A nanobody against a DUF479 domain-containing protein

Our target is a DUF479 domain-containing protein from Chloroflexota, possibly a single domain of it: MNWLAHLFLSDDDIEHRIGNIIADWVKGEARAQFSPGIQRGFASHRLIDLYTDAHPVVARSKARIESPFRRYAAILVDVFYDHFLAVDWEHYCKTPLREWTASVYAQLAAHGHRLPEQARAGLQRMADDDWLGSYATLDGIEATLRRMSRRLSRPNHLGEAAPQLTAHYAELRADFHDFFPELQAYARAVRTARSEFIMAVIP

Our starting binder is this nanobody: QVQLAESGGGLVQPGGSLRLSCSASGGNPTFHIVGWYRQAPGKQRELVASIFGFISDHTNYADSVKGRFTISRDNVEKRVYLEMNNLKPEDTAVYYCNAFLDDTEYWGQGTQVTVSS

Predicted complex (target, then binder):
Amino acid sequence: MNWLAHLFLSDDDIEHRIGNIIADWVKGEARAQFSPGIQRGFASHRLIDLYTDAHPVVARSKARIESPFRRYAAILVDVFYDHFLAVDWEHYCKTPLREWTASVYAQLAAHGHRLPEQARAGLQRMADDDWLGSYATLDGIEATLRRMSRRLSRPNHLGEAAPQLTAHYAELRADFHDFFPELQAYARAVRTARSEFIMAVIP
Amino acid sequence: QVQLAESGGGLVQPGGSLRLSCSASGGNPTFHIVGWYRQAPGKQRELVASIFGFISDHTNYADSVKGRFTISRDNVEKRVYLEMNNLKPEDTAVYYCNAFLDDTEYWGQGTQVTVSS
Repeated sequence: MNWLAHLFLSDDDIEHRIGNIIADWVKGEARAQFSPGIQRGFASHRLIDLYTDAHPVVARSKARIESPFRRYAAILVDVFYDHFLAVDWEHYCKTPLREWTASVYAQLAAHGHRLPEQARAGLQRMADDDWLGSYATLDGIEATLRRMSRRLSRPNHLGEAAPQLTAHYAELRADFHDFFPELQAYARAVRTARSEFIMAVIP
Repeated sequence: QVQLAESGGGLVQPGGSLRLSCSASGGNPTFHIVGWYRQAPGKQRELVASIFGFISDHTNYADSVKGRFTISRDNVEKRVYLEMNNLKPEDTAVYYCNAFLDDTEYWGQGTQVTVSS
């Protein structure tokens, strides 16, 4: 899943949410410097992504991705699923998307001193341009894929892949709604599981 | 409501093998997180192995059992297994299945494993 889903699934615990969202910037032994609550958020991020990548419904969505984009299928489905979460937001949350994202941006800004500089800068750019709210539009998805393409070290086609969403829109949207309730239940289990289970997953 | 049941325990000689099974009654759910614990007499219950969701290759083991024990799941039969090979006397304990479905934790009643000559 991408940033909107990870923030939504991390619930209202600030340390768990911080760990879940900064996992992309903090790797390996550097994670040991953070509080137990943030470290649990790192574990949640990884477990959510592992569950998603192994799920049969997600495999069905990945199989819909066509050449030359098949090598990006996991990344594309993650981004496309955040699009459907944003578009169909009222199915999963009673707080309107715009109000919810504003509250998340304010929460992360209030705790910015706890974040590594690179993560803080990245999250500030996300908030300034409302990347999470932009996931509800095809233009926002295209912009997201172009940002991700620039982060890859080698030449790639990722930034050109947005038409894969429109080509398979109805099927991908149905797949998302088959999948996301199961992911929500799994994420709740991860939040409430014994620490010895969760911490054993993360070196 | 939902209740876990372990099976497959028993008496075995050192070097022997056993396969434990954990299943649910009352709705037969697919558990999200499953672990095997063991408790020897006079000792604290310890985590032996765990498996997460559908990720069969994302498993964890206590150091004392790595290479000898394998946790696996059957999503069709909705069972979780612990294959225990090359059993040693120190593996003697009551083995408990622990599982999470959504935000709810479940425990089985335990099954005895005894490794003795």

We number each chain sequentially, without an antibody numbering scheme. However plausible they look, all the structures and binding effects here are computed, and none is measured.

The site is mostly helical. One stretch of the target supplies L47, L50, Y51 and neighboring H55; another runs from A185 to V201. Its F197 is surrounded by nanobody side chains, while its R188 and R194 form salt bridges with the binder's D102 and E105. Each variant adds one mutation to the best design so far, which we call the incumbent.

Variant 1. Carrying S to F at position 56, the binder is predicted to attach less firmly. This CDR2 serine has no steady contact with the target, and with phenylalanine the complex cannot be modelled reliably, so we have no contacts to explain the result. We keep the starting design.

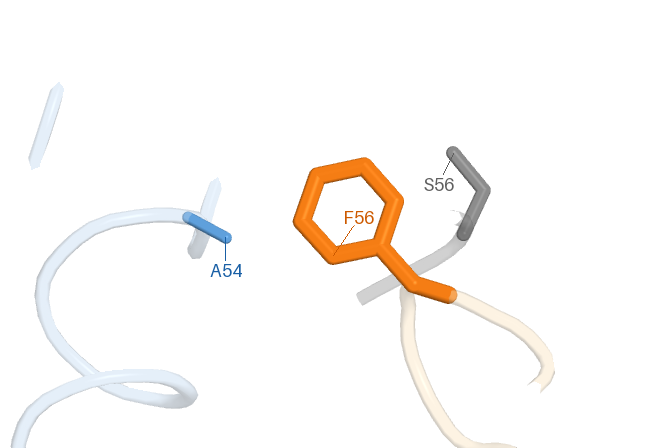
S to F at position 56 near target A54, with the old side chain gray, the new one orange and target residues blue, as in all the close-ups. Each close-up shows one of several predicted models, with close polar atoms joined by dashes; some don't hold up in repeat predictions, and the text doesn't count them.

Variant 2. For F to Y at position 52, the prediction is an improvement. Either ring lies against target L47, F197 and V201, so this CDR2 position keeps its hydrophobic partners while adding a hydroxyl. Elsewhere, binder D103 gains a salt bridge to target R188, and binder Y37 loses its hydrogen bond to target E196. These shifts leave the cause uncertain, but we have a new incumbent.

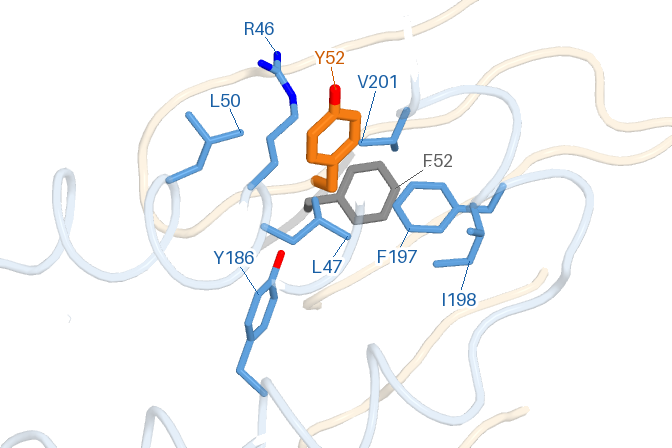
F to Y at position 52, with target L47, Y186, F197 and V201.

Variant 3. Introduce I to V at position 33 and you get a steep decline in predicted binding. The CDR1 isoleucine nestles against target A189, V190 and F197. Valine is just one carbon smaller, yet it yields no trustworthy binding arrangement. Perhaps it falls short of filling that hydrophobic space.

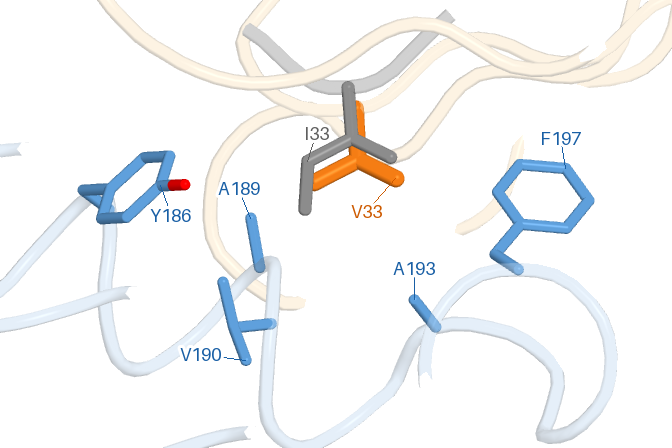
I to V at position 33, with target A189, V190 and F197.

Variant 4. Changing Y to E at position 52 greatly destabilizes the modelled complex. We trade the ring that meets target L47, F197 and V201 for a carboxylate, and the binder's placement becomes uncertain. A charge is probably a poor substitute for an aromatic surface among such nonpolar neighbors.

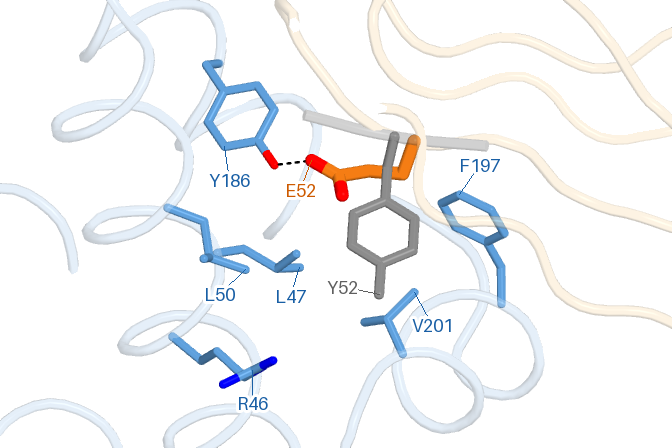
Y to E at position 52, with target L47, F197 and V201.

Variant 5. If the binder takes on F to L at position 100, we expect its engagement to be severely impaired. In the incumbent, this CDR3 phenylalanine covers target A189, T192 and A193. With leucine, no dependable complex emerges, which suggests that hydrophobicity is insufficient without the ring's breadth.

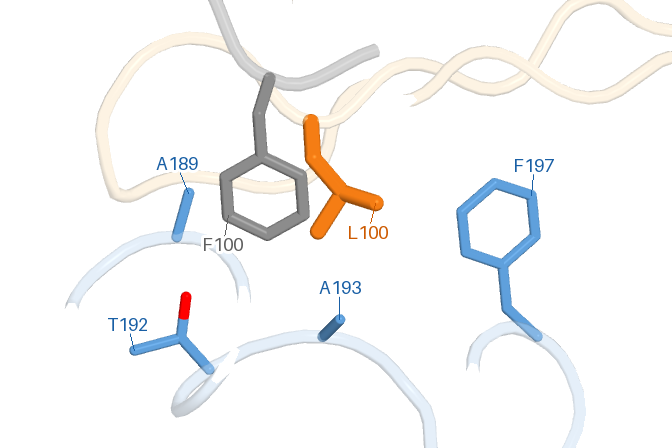
F to L at position 100, with target A189, T192, A193 and F197.

Variant 6. With F to D at position 100, the binder should attach far less firmly, by the prediction. Again we cannot place it with confidence. Aspartate, like leucine, removes the ring from target A189, T192 and A193, and it also offers a charge to a largely nonpolar patch. The incumbent keeps its phenylalanine.

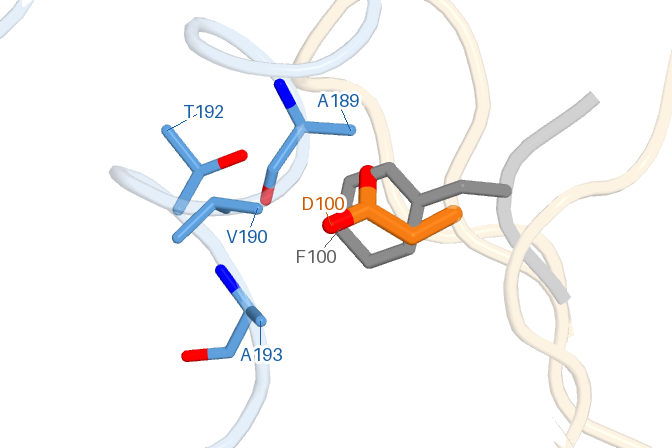
F to D at position 100, laid onto the earlier design's pose, with target A189, T192 and A193.

Variant 7. The computed verdict on H to L at position 58 is an improvement. The CDR2 histidine touches target L50, whereas leucine turns to target V201, a plausible match between aliphatic side chains. Binder Y37 also recovers its hydrogen bond to target E196 and its contact with F197, though binder W107 leaves target R194. We carry L58 forward alongside Y52.

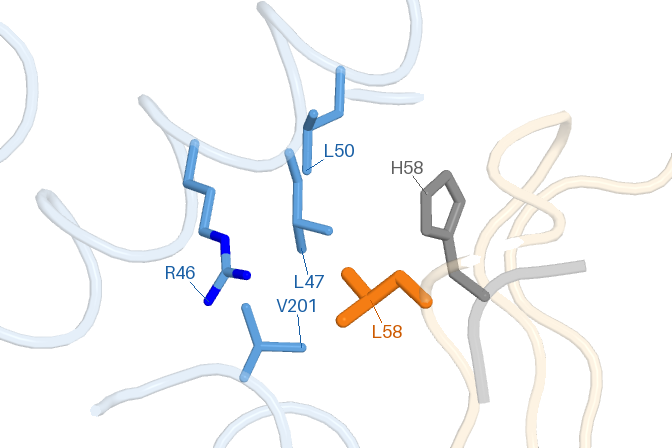
H to L at position 58, with target L50 and V201.

Variant 8. Put in I to K at position 55 and predicted binding declines. Here in CDR2, isoleucine rests on target L50 and Y51, while lysine only grazes target A54. We seem to give up hydrophobic contact without finding a partner for the charge, and the isoleucine stays.

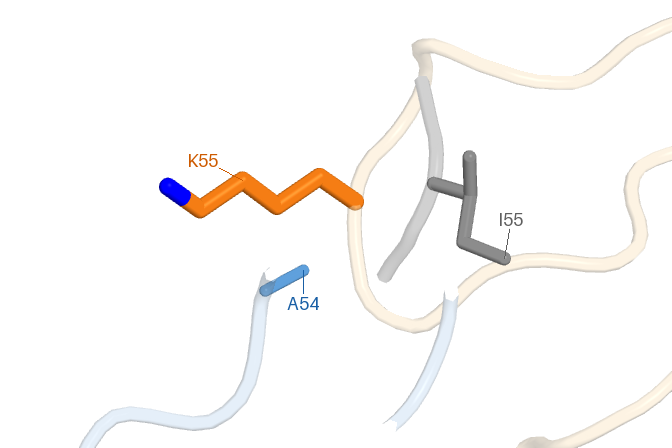
I to K at position 55, with the old binder laid onto the new pose and target A54 drawn.

Variant 9. Made on the present incumbent, S to F at position 56 greatly stabilizes the modelled complex. Where serine has no lasting partner, the ring meets target L47, L50, Y51 and Y186, linking both stretches of the site. The loop's contacts shift with it: binder F54 leaves target Y51 and H55, and binder I55 exchanges target L50 for H55.

Remember that this same mutation fares worse in variant 1. The binder has since acquired Y52 and L58, and we cannot say whether one or both make the difference. Possibly replacing binder H58 frees target L50 for the ring. This variant becomes the incumbent.

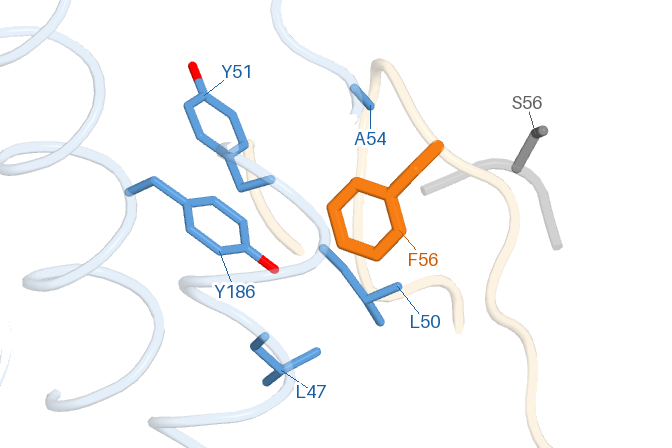
S to F at position 56, with target L47, L50, Y51, A54 and Y186.

Variant 10. Give the binder E to D at position 105, and its engagement is predicted to suffer badly. The CDR3 glutamate forms a salt bridge with target R194. Aspartate keeps the charge but is a methylene shorter, and it gives no reliable model of the complex. We can infer that reach matters here.

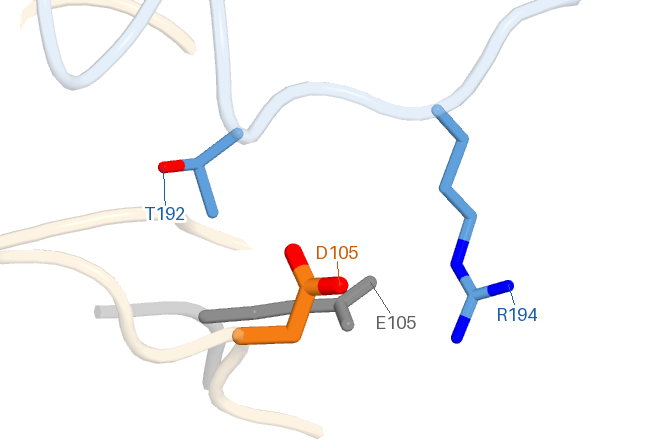
E to D at position 105, laid onto the earlier design's pose, with target T192 and R194.

Variant 11. Carrying I to L at position 33, the binder is expected to attach about as firmly as before. Leucine keeps target A189, V190 and F197 and adds Y186, while binder Y37 and F100 lose touch with target F197. Unlike valine, it preserves isoleucine's volume, which may be why it is tolerated. The incumbent stands.

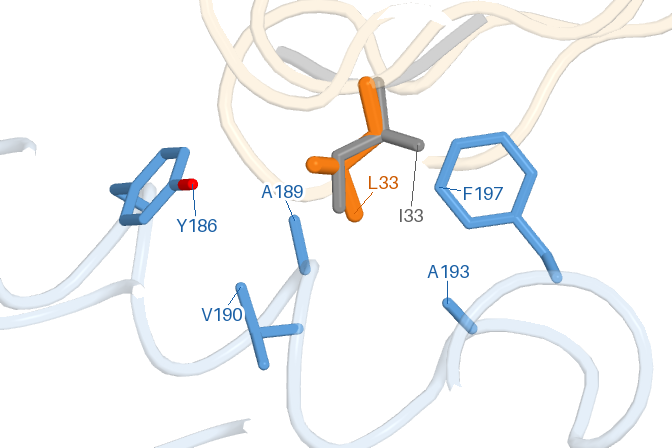
I to L at position 33, with target Y186, A189, V190 and F197.

Variant 12. For G to Y at position 35, the forecast is a major setback. This glycine at the end of CDR1 just brushes target F197, and with tyrosine the binder has no convincing placement. The absence of a side chain may be what leaves room for the target's ring.

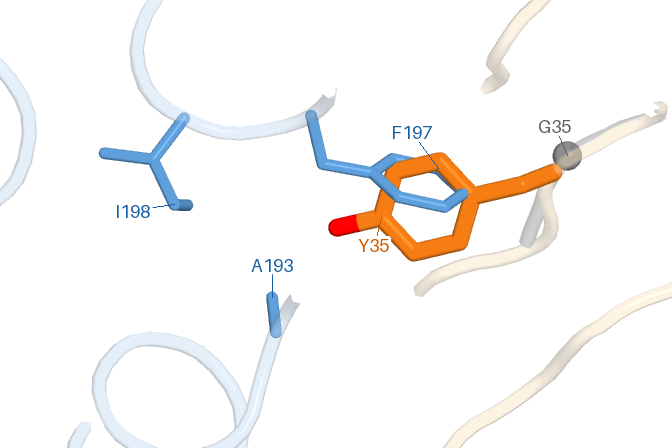
G to Y at position 35, laid onto the earlier design's pose, with target A193, F197 and I198.

Variant 13. Introduce D to I at position 102 and you get a sharp drop in computed binding. Isoleucine still touches target A185 and R188, and this CDR3 position keeps its backbone hydrogen bond to target A189. What disappears is the salt bridge to R188, so the charge is very likely what counts.

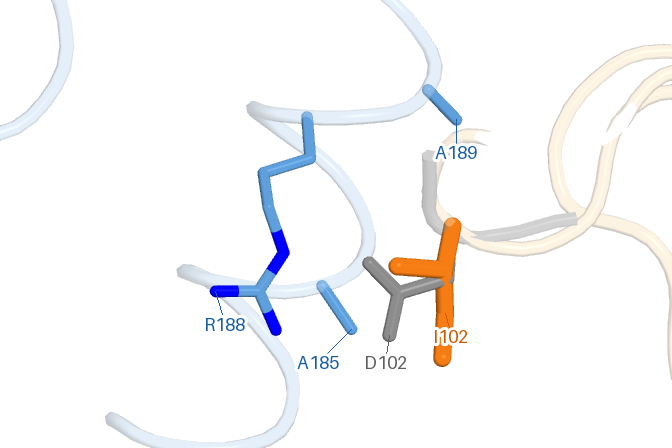
D to I at position 102, with target A185, R188 and A189.

Variant 14. Changing F to I at position 56 strongly destabilizes the predicted complex. The ring's contacts with target L47, L50, Y51 and Y186 vanish, and isoleucine reaches only target A54. Binder F54 returns to target Y51, apparently without compensating. A shorter, branched side chain seems unable to span this part of the site.

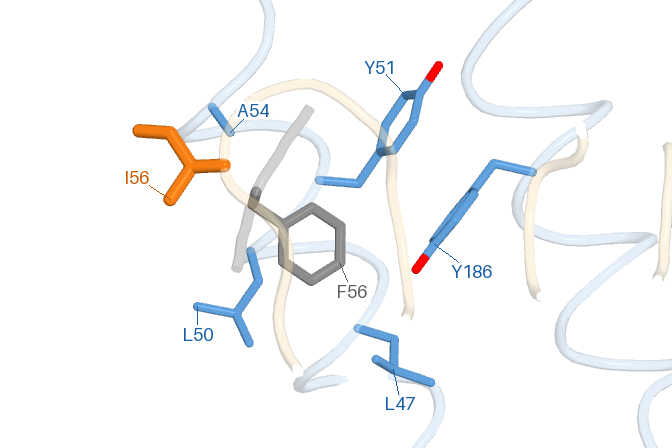
F to I at position 56, with target L47, L50, Y51, A54 and Y186.

Variant 15. If the binder takes on G to R at position 35, the prediction is greatly impaired engagement. Glycine's light contact with target F197 gives way to a complex we cannot model dependably. Arginine and tyrosine differ in chemistry but are both large, which points to crowding.

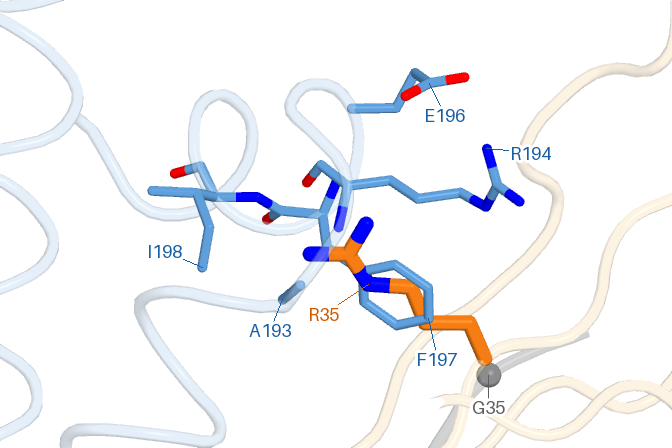
G to R at position 35, laid onto the earlier design's pose, with target R194, E196 and F197.

Variant 16. With H to Y at position 32, we expect the binder to attach much less firmly. The CDR1 histidine meets target A185, Y186 and A189; tyrosine exchanges A189 for target Y51. Binder Y52 loses a backbone hydrogen bond with target Y186, and binder F56 loses target L47. Although contacts appear elsewhere, the larger ring may be unsettling its neighbors.

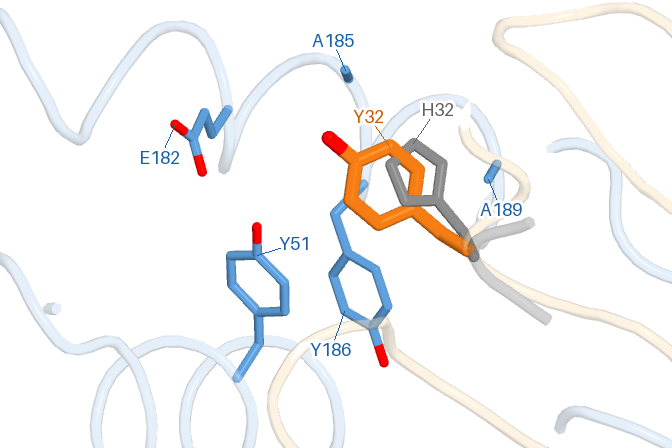
H to Y at position 32, with target Y51, A185, Y186 and A189.

Variant 17. The computed result for I to F at position 33 is a large setback. Phenylalanine keeps target A189 and V190 and adds L47, Y186, A193 and I198, but it loses F197. Binder F56 also parts from target L47, and binder H32 from target A185. Taken with valine and leucine, this suggests a space of limited size, where touching more residues need not mean fitting better.

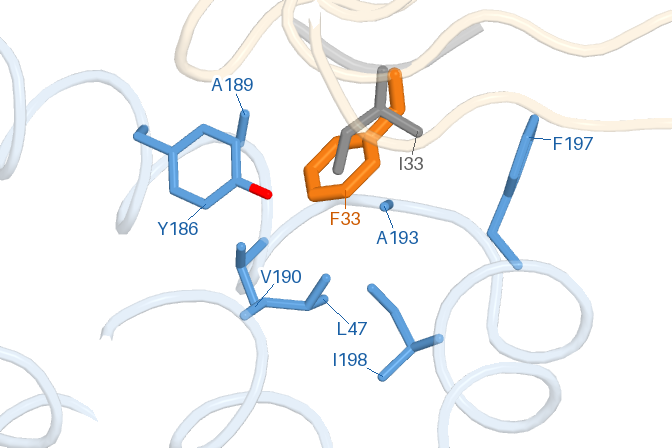
I to F at position 33, with target L47, Y186, A189, V190, F197 and I198.

Variant 18. Bring in I to L at position 55 and predicted binding improves. Isoleucine touches target Y51, A54 and H55; leucine keeps Y51 and H55, and binder I33 loses target A189. These contacts do not explain the gain, though moving the branch away from the backbone may ease the fit. We keep the mutation.

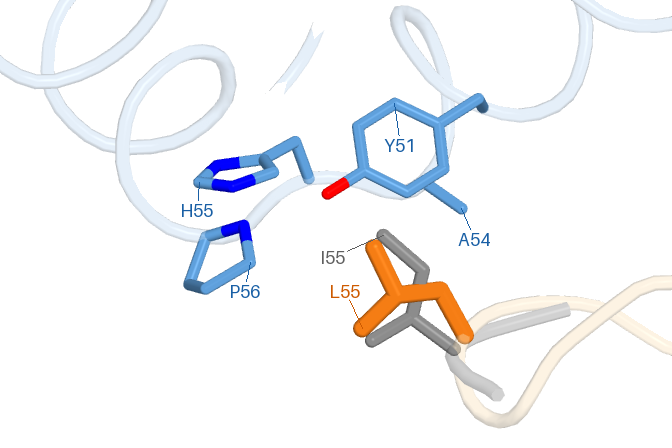
I to L at position 55, with target Y51, A54, H55 and P56.

That variant is our best overall, with a confidently modelled interface and far better predicted binding than the start. It carries Y52, L55, F56 and L58, all in CDR2: QVQLAESGGGLVQPGGSLRLSCSASGGNPTFHIVGWYRQAPGKQRELVASIYGFLFDLTNYADSVKGRFTISRDNVEKRVYLEMNNLKPEDTAVYYCNAFLDDTEYWGQGTQVTVSS

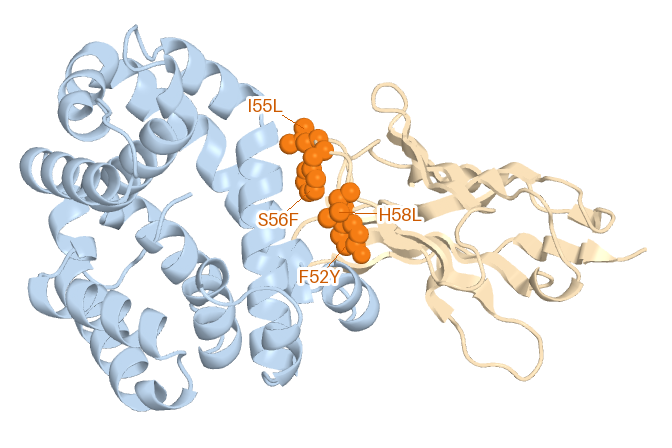
The final complex, with the target pale blue, the binder pale orange and side chains that differ from the start as orange spheres.

So what does this target want? The predictions favor a close hydrophobic fit around its F197, lined by binder I33, Y37, Y52 and F100. They prefer isoleucine or leucine at binder position 33, phenylalanine at 100, histidine over tyrosine at 32, and glycine at 35. Tyrosine is favored at 52, and in the final model it makes hydrogen bonds with target Y186 and the backbone of target F197.

Across target L47, L50, Y51 and Y186, they favor phenylalanine at binder position 56, provided it has a suitable setting, here with Y52 and L58 in place. Binder leucines at 55 and 58 suit target Y51 and V201, respectively. For target R188 and R194, they favor acidic partners: aspartate at binder position 102 and the longer glutamate at 105.

They argue against charges at binder positions 52, 55 and 100, bulky side chains at 35, shrinking or enlarging 33, replacing the rings at 56 and 100 with aliphatic groups, and removing the charge at 102 or shortening the acid at 105.